Mutational analysis of a minibinder against [ribosomal protein uS5]-alanine N-acetyltransferase

The target was [ribosomal protein uS5]-alanine N-acetyltransferase.

Target sequence: MFGYRIREPECYFITERLIIRLACETDANRLVNYYCRNENFLKPWEPIRDSSYYQLSAWSKRLHIMAEMHRRKSAFHFLLLDKCETEVIGVINFSNVIRGAFQACYLGYSMCEIWQGKGLMYEALIPTIHFMQYQQQMHRIMANYMPHNHRSGNLLKRIGFKPEGYAKAYLQINGEWRDHILMSLITKSNQE

Starting binder sequence: MKEYYTFEEALEVFLKKGFILQVSKDKNGKERLGVFYKKSKDAELILIIDEEEIQKIAKEVESQ

Predicted complex (target, then binder):
Amino acid sequence: MFGYRIREPECYFITERLIIRLACETDANRLVNYYCRNENFLKPWEPIRDSSYYQLSAWSKRLHIMAEMHRRKSAFHFLLLDKCETEVIGVINFSNVIRGAFQACYLGYSMCEIWQGKGLMYEALIPTIHFMQYQQQMHRIMANYMPHNHRSGNLLKRIGFKPEGYAKAYLQINGEWRDHILMSLITKSNQE
Amino acid sequence: MKEYYTFEEALEVFLKKGFILQVSKDKNGKERLGVFYKKSKDAELILIIDEEEIQKIAKEVESQ
Repeated sequence: MFGYRIREPECYFITERLIIRLACETDANRLVNYYCRNENFLKPWEPIRDSSYYQLSAWSKRLHIMAEMHRRKSAFHFLLLDKCETEVIGVINFSNVIRGAFQACYLGYSMCEIWQGKGLMYEALIPTIHFMQYQQQMHRIMANYMPHNHRSGNLLKRIGFKPEGYAKAYLQINGEWRDHILMSLITKSNQE
Repeated sequence: MKEYYTFEEALEVFLKKGFILQVSKDKNGKERLGVFYKKSKDAELILIIDEEEIQKIAKEVESQ
């Protein structure tokens, strides 16, 4: 019942190849499998995760917190799923949603190694960014990437993000403080 | 071209033509189908709130 309420208020998306929806408490197995399978592939690109990220029991609690954030509209954690909703192909996270004079959020995403290079993240970012821009009324979305992460940089440029700056030692990635290129996407107004 | 599309048949037509579908529920728990038209420069949300509109749009999209 709780997972149904979380899914219901926000909607979900069907694309050519994906089901895209908010994570809920019944997704604990799906998410632990995603992170366990992709640990080595994601490690160079992500902060070090504590051991609980690879443990099923910790995911139920984490998903409960995430579901509360969805209900409050302070964050949105989307899963990219196969059409049978059995496997997590990737994740898209909109975080630090701050309304009012700021009216902005941050975008992060990752994908399974075996699903790379097939345009799936682009396919998923189109509807989820549109949702944040026009249904959640975000004026700006920020996404930051390490300079040598050319795949991510090219994807953000393709979507329409523009560079705004350079942040020295922005995040600790795989044990090292890494510079990031700061990108933003500004929502167009009054254009339809 | 079909004279009548089931809900599932209409979804298949939309997806094959490169549309992206948003499904949500209204206040009464009824599912609403929103349809994005995926283009190189614009995406447009088309709200489809009843079966008659589904039939009209599916026929138009398939005839293209």

All structures and binding outcomes below come from computational prediction, and none was measured.

Design 1 introduced Q22E into the first strand of the starting binder, which had no reliable docking position and hence no assignable contacts. Carrying Q22E, the binder was predicted to be weaker than the parent sequence. Its placement remained uncertain, so contacts could not explain the decline, and Q22 was retained.

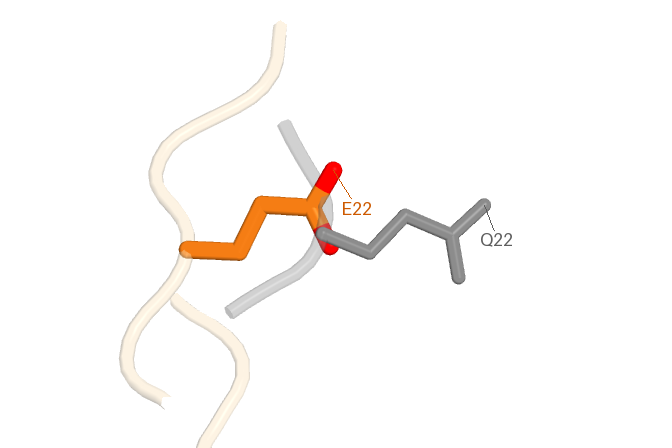
Q22E, with the old binder overlaid on the new pose and no target residue near enough to draw; close-ups show old side chains in gray, new ones in orange and target residues in blue. Throughout, dashed lines are the polar contacts of just the one model drawn; the text follows the consensus of the predictions, so the two can differ.

Design 2 placed A58V in the binder's second helix, again with no dependable contacts to start from. Compared with the parent sequence, predicted binding was stronger. V58 made no consistent contact with the target, so any benefit was presumably indirect, perhaps through the larger side chain filling space within the binder. A58V was carried forward.

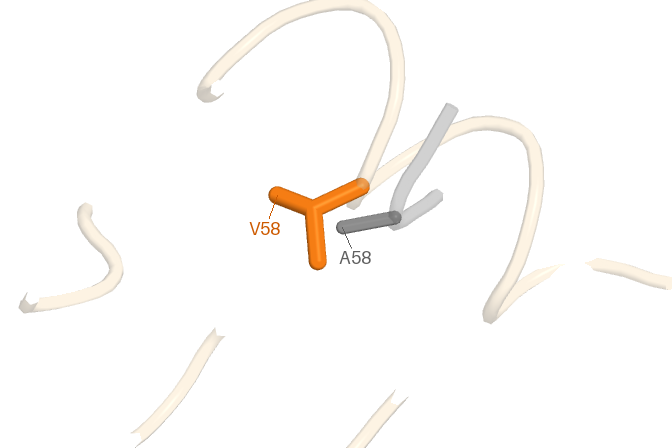
A58V, with the old binder overlaid on the new pose and no target residue within drawing range.

Design 3 made the loop mutation A43K, replacing an alanine that grazed target helix residues I126 and H130. Per the model, A43K probably raised affinity by a large margin. K43 itself had no persistent target contact, but the binder repositioned: its E44 formed a salt bridge with target K188, its L45 made a backbone hydrogen bond to target H130, and its L15 left target T15. The lysine may have favored an arrangement in which its loop neighbors could engage. A43K joined the parent sequence.

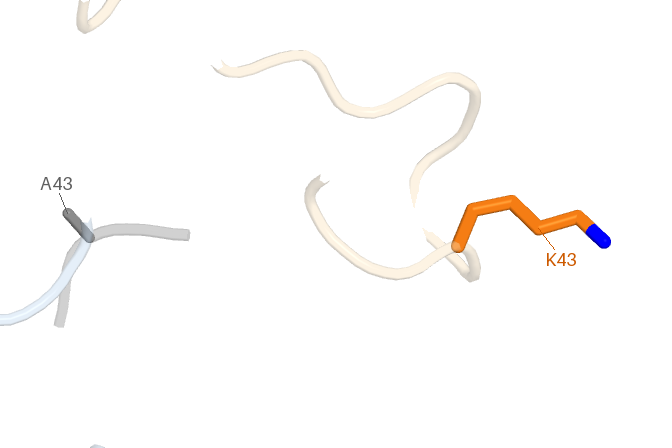
A43K, with the old binder overlaid on the new pose and no target residue close enough to show.

Design 4 combined Q22L and L45R. Binder Q22 had rested against target F13 and hydrogen-bonded to target Q135, while L45 supplied the backbone bond to H130. With both mutations, the binder was predicted to be much weaker than the parent sequence, and it could no longer be placed reliably. Leucine cannot reproduce the hydrogen bonding of a glutamine side chain, and arginine may have disturbed the loop, but their effects could not be separated. Neither was kept.

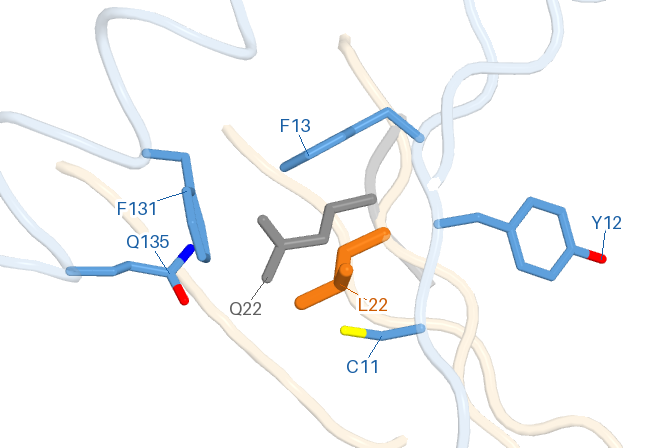
Q22L with target C11, Y12, F13, F131 and Q135.

Design 5 tested Q22S alone, changing the same glutamine that contacted target F13 and Q135. Against the parent sequence, computed binding was far weaker. S22 still lay against F13 but made no hydrogen bond to Q135. Serine is polar but short, which suggested that this position needed reach as well as hydrogen-bonding capacity. Q22 stayed.

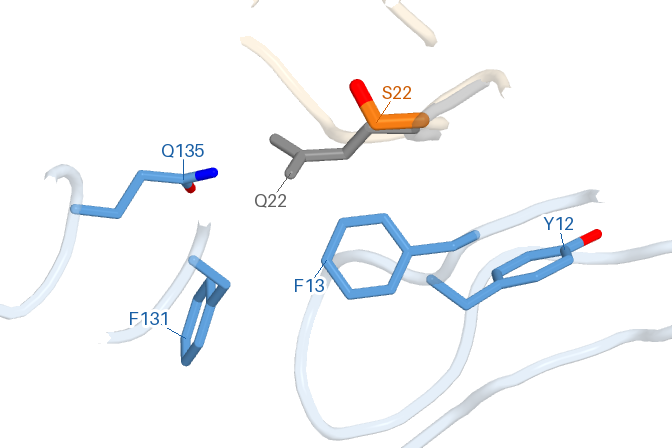
Q22S with target Y12, F13, F131 and Q135.

Design 6 introduced L21K in the first strand, where the leucine's backbone was hydrogen-bonded to that of target I14. According to the model, L21K probably lowered affinity sharply. K21 preserved that bond and added side-chain contact with I14, and binder L15 regained target T15. However, the binder moved, separating its F36 from target F13 and breaking the salt bridge from E44 to target K188. A charged side chain beside the hydrophobic I14 may have cost more across the interface than it gained locally. The mutation was discarded.

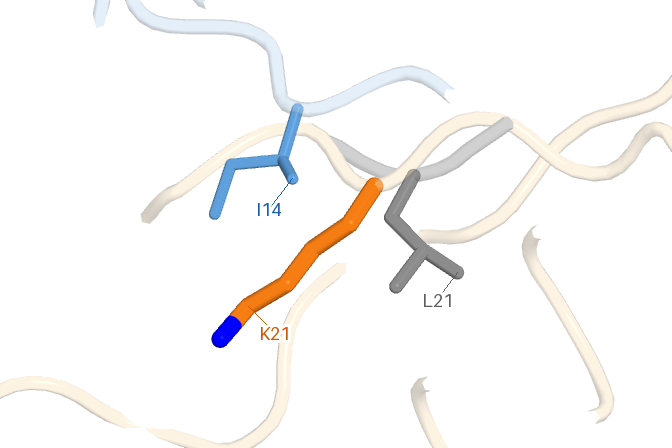
L21K with target I14.

Design 7 made F7M in the binder's first helix, at a residue with no sustained target contact. The binder carrying F7M was predicted to be much weaker than the parent sequence and had no dependable docking position. Interface contacts did not account for this, although the aromatic ring may have supported the binder's own fold. F7 was retained.

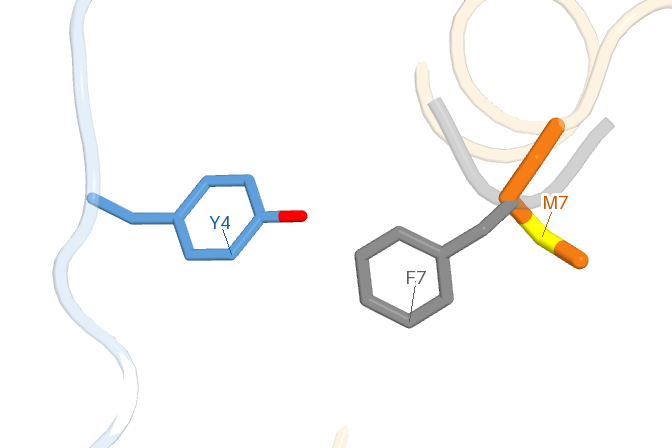
F7M, with the variant overlaid on the earlier design's pose and target Y4 shown.

Design 8 placed S24K in the first strand, where serine lightly touched target E10. Relative to the parent sequence, modelled binding was far weaker, and the docking became uncertain. Lysine might have seemed complementary to E10, but its length, or its charge near a target loop that also carries R7, may have been unsuitable. The mutation was not adopted.

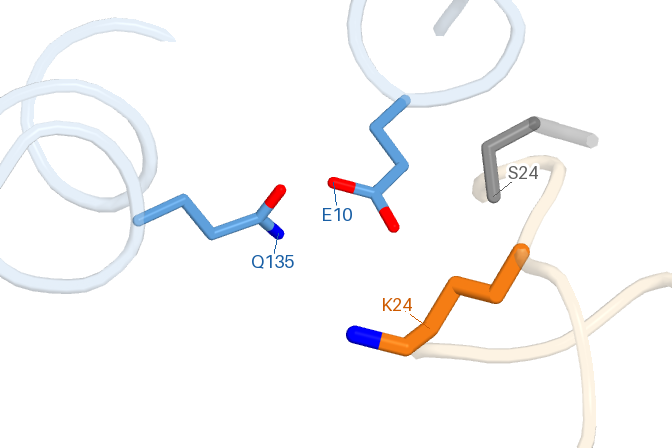
S24K with target E10 and Q135.

Design 9 paired E12F in the first helix with E31T in the second strand; neither glutamate had a regular target contact. Per the model, the pair probably reduced affinity greatly. No reliable complex emerged, and the contacts offered no explanation or means of blaming either mutation. Both glutamates remained.

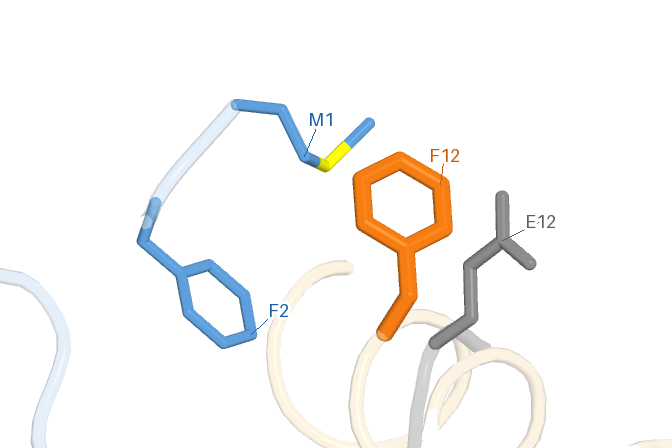
E12F with target M1 and F2.

Design 10 made the conservative mutation K25R in the first strand, where lysine brushed target I6 and E10. Carrying K25R, the binder was expected to be much weaker than the parent sequence. R25 settled against E10 and formed a salt bridge with it, but the binder shifted and L45 lost its backbone bond to target H130. The new ion pair apparently came at the expense of the overall fit, and K25 was kept.

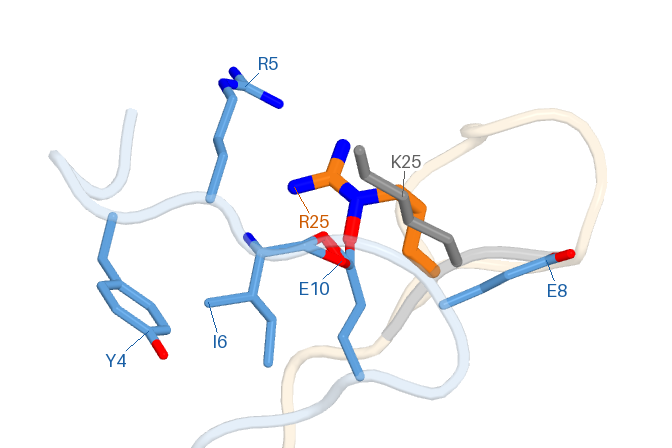
K25R with target Y4, R5, I6, E8 and E10.

Design 11 combined L11K in the first helix with I49E in a loop. L11 had only grazed target I14, and I49 had no consistent target contact. Compared with the parent sequence, predicted binding was stronger. K11 lay against I14, plausibly through the hydrocarbon portion of its side chain, and E49 formed a salt bridge with target R7. Binder R32 also came near R7, a potentially repulsive pairing that the glutamate may have offset. The gain could not be assigned to either mutation alone, and both were carried forward.

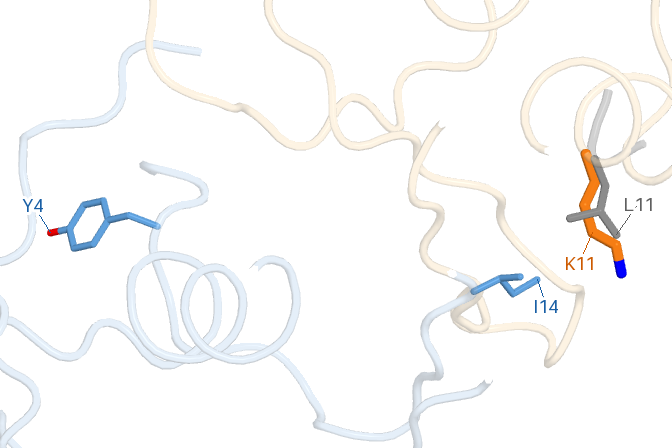
L11K with target Y4 and I14.

Design 12 combined L15M and S24D. Binder L15, in the first helix, rested on target I14, while S24 now lightly touched target R7, E10 and C11. In the model, these mutations probably left affinity about the same. M15 maintained the I14 contact, as might be expected of another hydrophobic residue, and D24 formed a salt bridge with R7 and contacted C11. The added ion pair may have only repaid the cost of removing water from the charges, or the mutations may have offset each other. The parent sequence was unchanged.

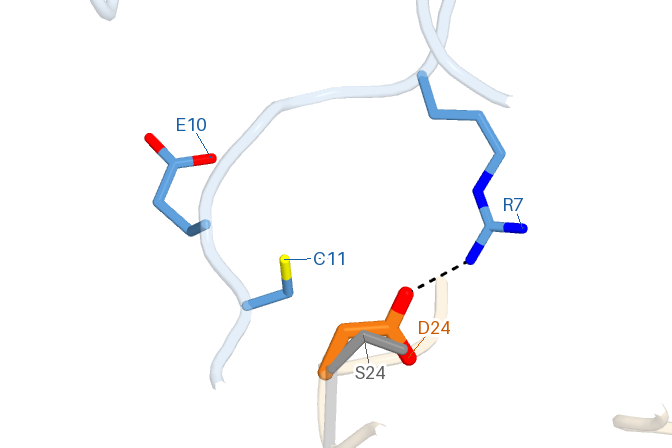
S24D with target R7, E10 and C11.

Design 13 revisited L21K in the updated parent sequence, where L21 still shared a backbone hydrogen bond with target I14. With this mutation, the binder was predicted to be far weaker than the parent sequence. K21 kept the bond and leaned on I14, but the binder was again displaced. Its L15, I20 and Q22 gained contacts with target T15, F13 and P9, respectively, while Q22 left target C11 and F36 left target F13 and P127. The repeated loss of contact between F36 and F13 suggested that lysine here disrupted an important aromatic interaction. L21 was retained.

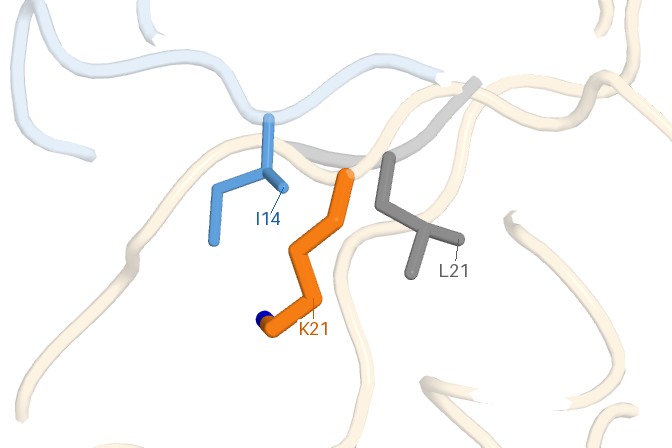
L21K in the updated parent sequence, with target I14.

Design 14 paired Q22R with E49A. Binder Q22 had contacted target C11 and F13 and hydrogen-bonded to Q135, and E49 had formed the salt bridge with target R7. Against the parent sequence, computed binding was much weaker. R22 lay against F13 and Q135 without the hydrogen bond or the C11 contact, and A49 made no lasting target contact. Losing either polar interaction could have contributed, and neither mutation was kept.

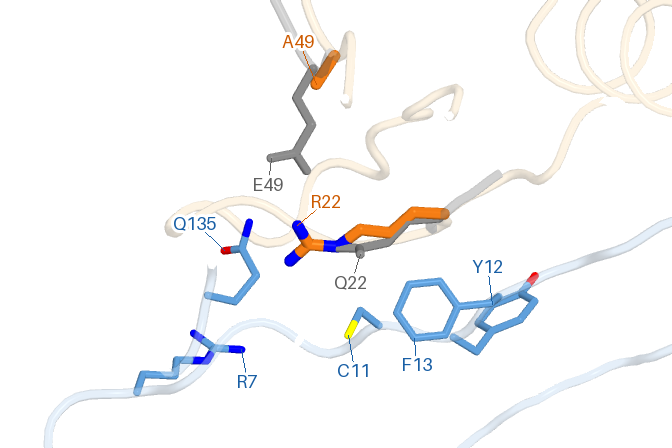
Q22R and E49A with target R7, C11, Y12, F13 and Q135.

Design 15 combined L15F and E31Q, at binder residues that had rested on target I14 and grazed target Y12, respectively. Per the model, the pair probably made no appreciable difference to affinity. F15 retained I14 and extended to target E16 and K83, while Q31 stayed in slight contact with Y12. Together with L15M, this suggested that position 15 tolerated different hydrophobic side chains, with no evident reward for reaching those charged residues. The parent sequence stood.

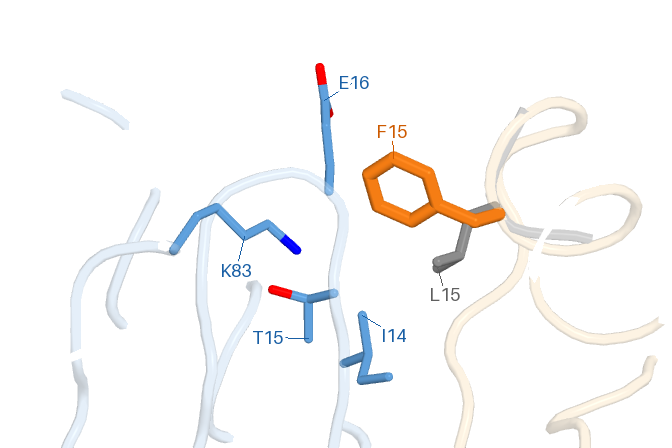
L15F with target I14, T15, E16 and K83.

Design 16 introduced V23Y in the first strand, where valine contacted target Y12 through both its side chain and a backbone hydrogen bond. Carrying V23Y, the binder was predicted to be far weaker than the parent sequence. Y23 retained both interactions, but binder K11 lost target I14, and both E49 and R32 lost their proximity to target R7. The bulky ring may have held neighboring surfaces apart, with relief of the R32 repulsion insufficient to compensate. V23 stayed.

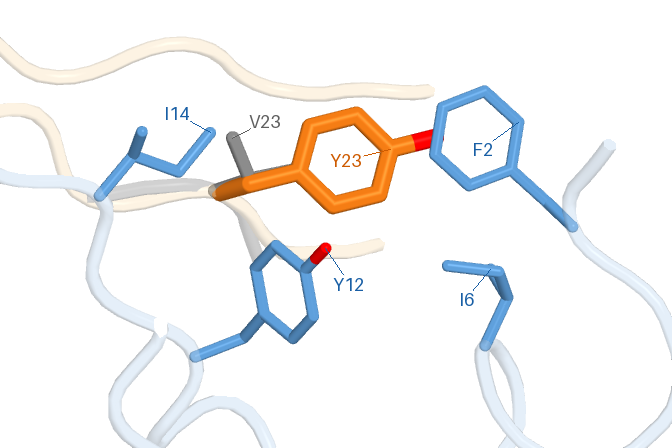
V23Y with target F2, I6, Y12 and I14.

Design 17 combined the loop mutation F19H with L21Q. Binder F19 had lightly touched target I14, and L21 had paired with its backbone. Relative to the parent sequence, modelled binding was much weaker. H19 still grazed I14, but Q21 had no stable target contact. The binder also moved, parting F36 from target F13 and breaking the bond from L45 to target H130. This was consistent with position 21 disfavoring polar side chains, although F19H may have contributed. Both mutations were dropped.

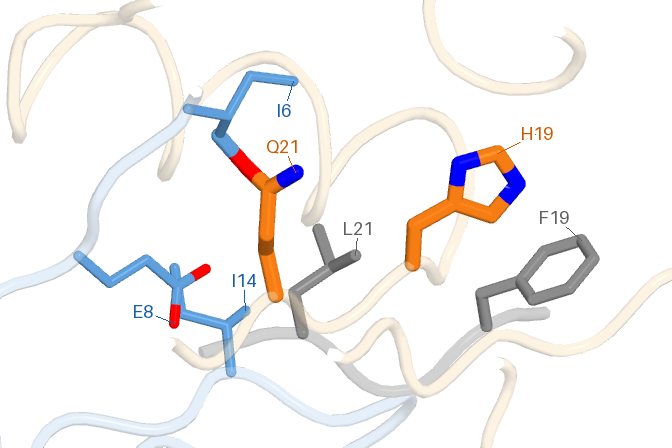
F19H and L21Q with target I6, E8 and I14.

Design 18 made K11N, replacing the helix lysine that lay against target I14. According to the model, K11N probably lowered affinity substantially. N11 only brushed I14, the binder shifted, and E49 lost its salt bridge with target R7. Asparagine lacks lysine's long hydrocarbon segment and is less favorable in helices, either of which might explain the decline. K11 was retained.

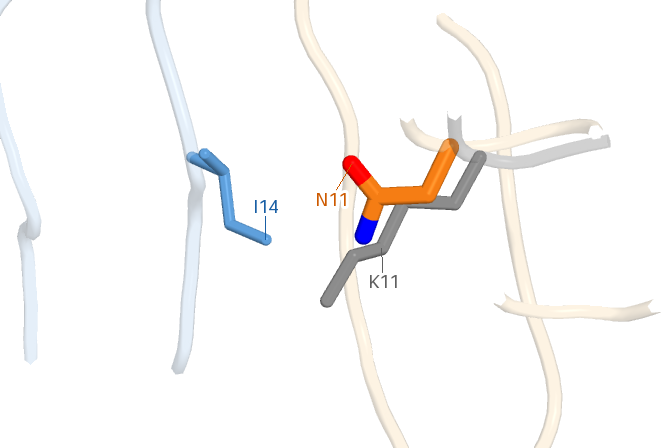
K11N with target I14.

The best sequence overall was design 11, which contained L11K, A43K, I49E and A58V. It was predicted to bind far more strongly than the starting binder, with a confidently modelled interface.

Final binder sequence: MKEYYTFEEAKEVFLKKGFILQVSKDKNGKERLGVFYKKSKDKELILIEDEEEIQKIVKEVESQ

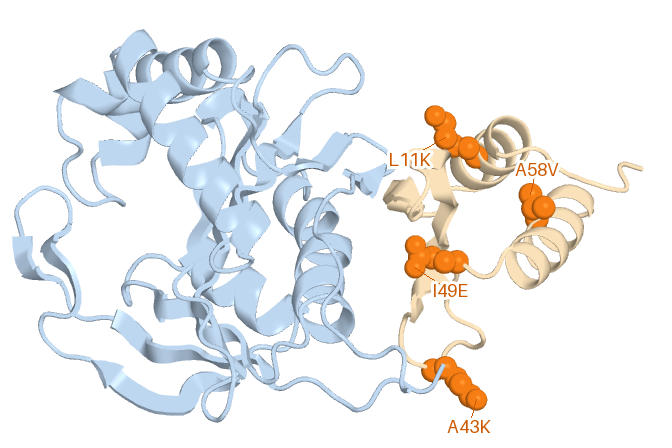
The final complex, with the target in pale blue, the binder in pale orange and side chains that differ from the start as orange spheres.

The predictions favored a binder that paired a strand with target residues Y12 to I14, through the backbones of L21 and V23. They preferred leucine at binder position 21, compact valine at 23, and glutamine at 22, which could contact target C11 and F13 while reaching Q135. Hydrophobic residues flanked this pairing, with I20 against target T15, I126 and P127, and aromatic F36 against target F13, P127 and H130. Target I14 suited a long side chain at binder position 11 and a hydrophobic one at 15. At the edges, the favored design placed acidic E49 beside target R7, E44 against target K188 and the L45 backbone at target H130, and it kept K43 and V58 despite their lack of steady contacts.

The predictions argued against replacing binder Q22 or F7, and against polar residues at 21, a bulky ring at 23, lysine at 24, arginine at 25 or asparagine at 11. Additional local contacts, even salt bridges, were not favored when they came with displacement of the binder and loss of its hold on target F13 or H130.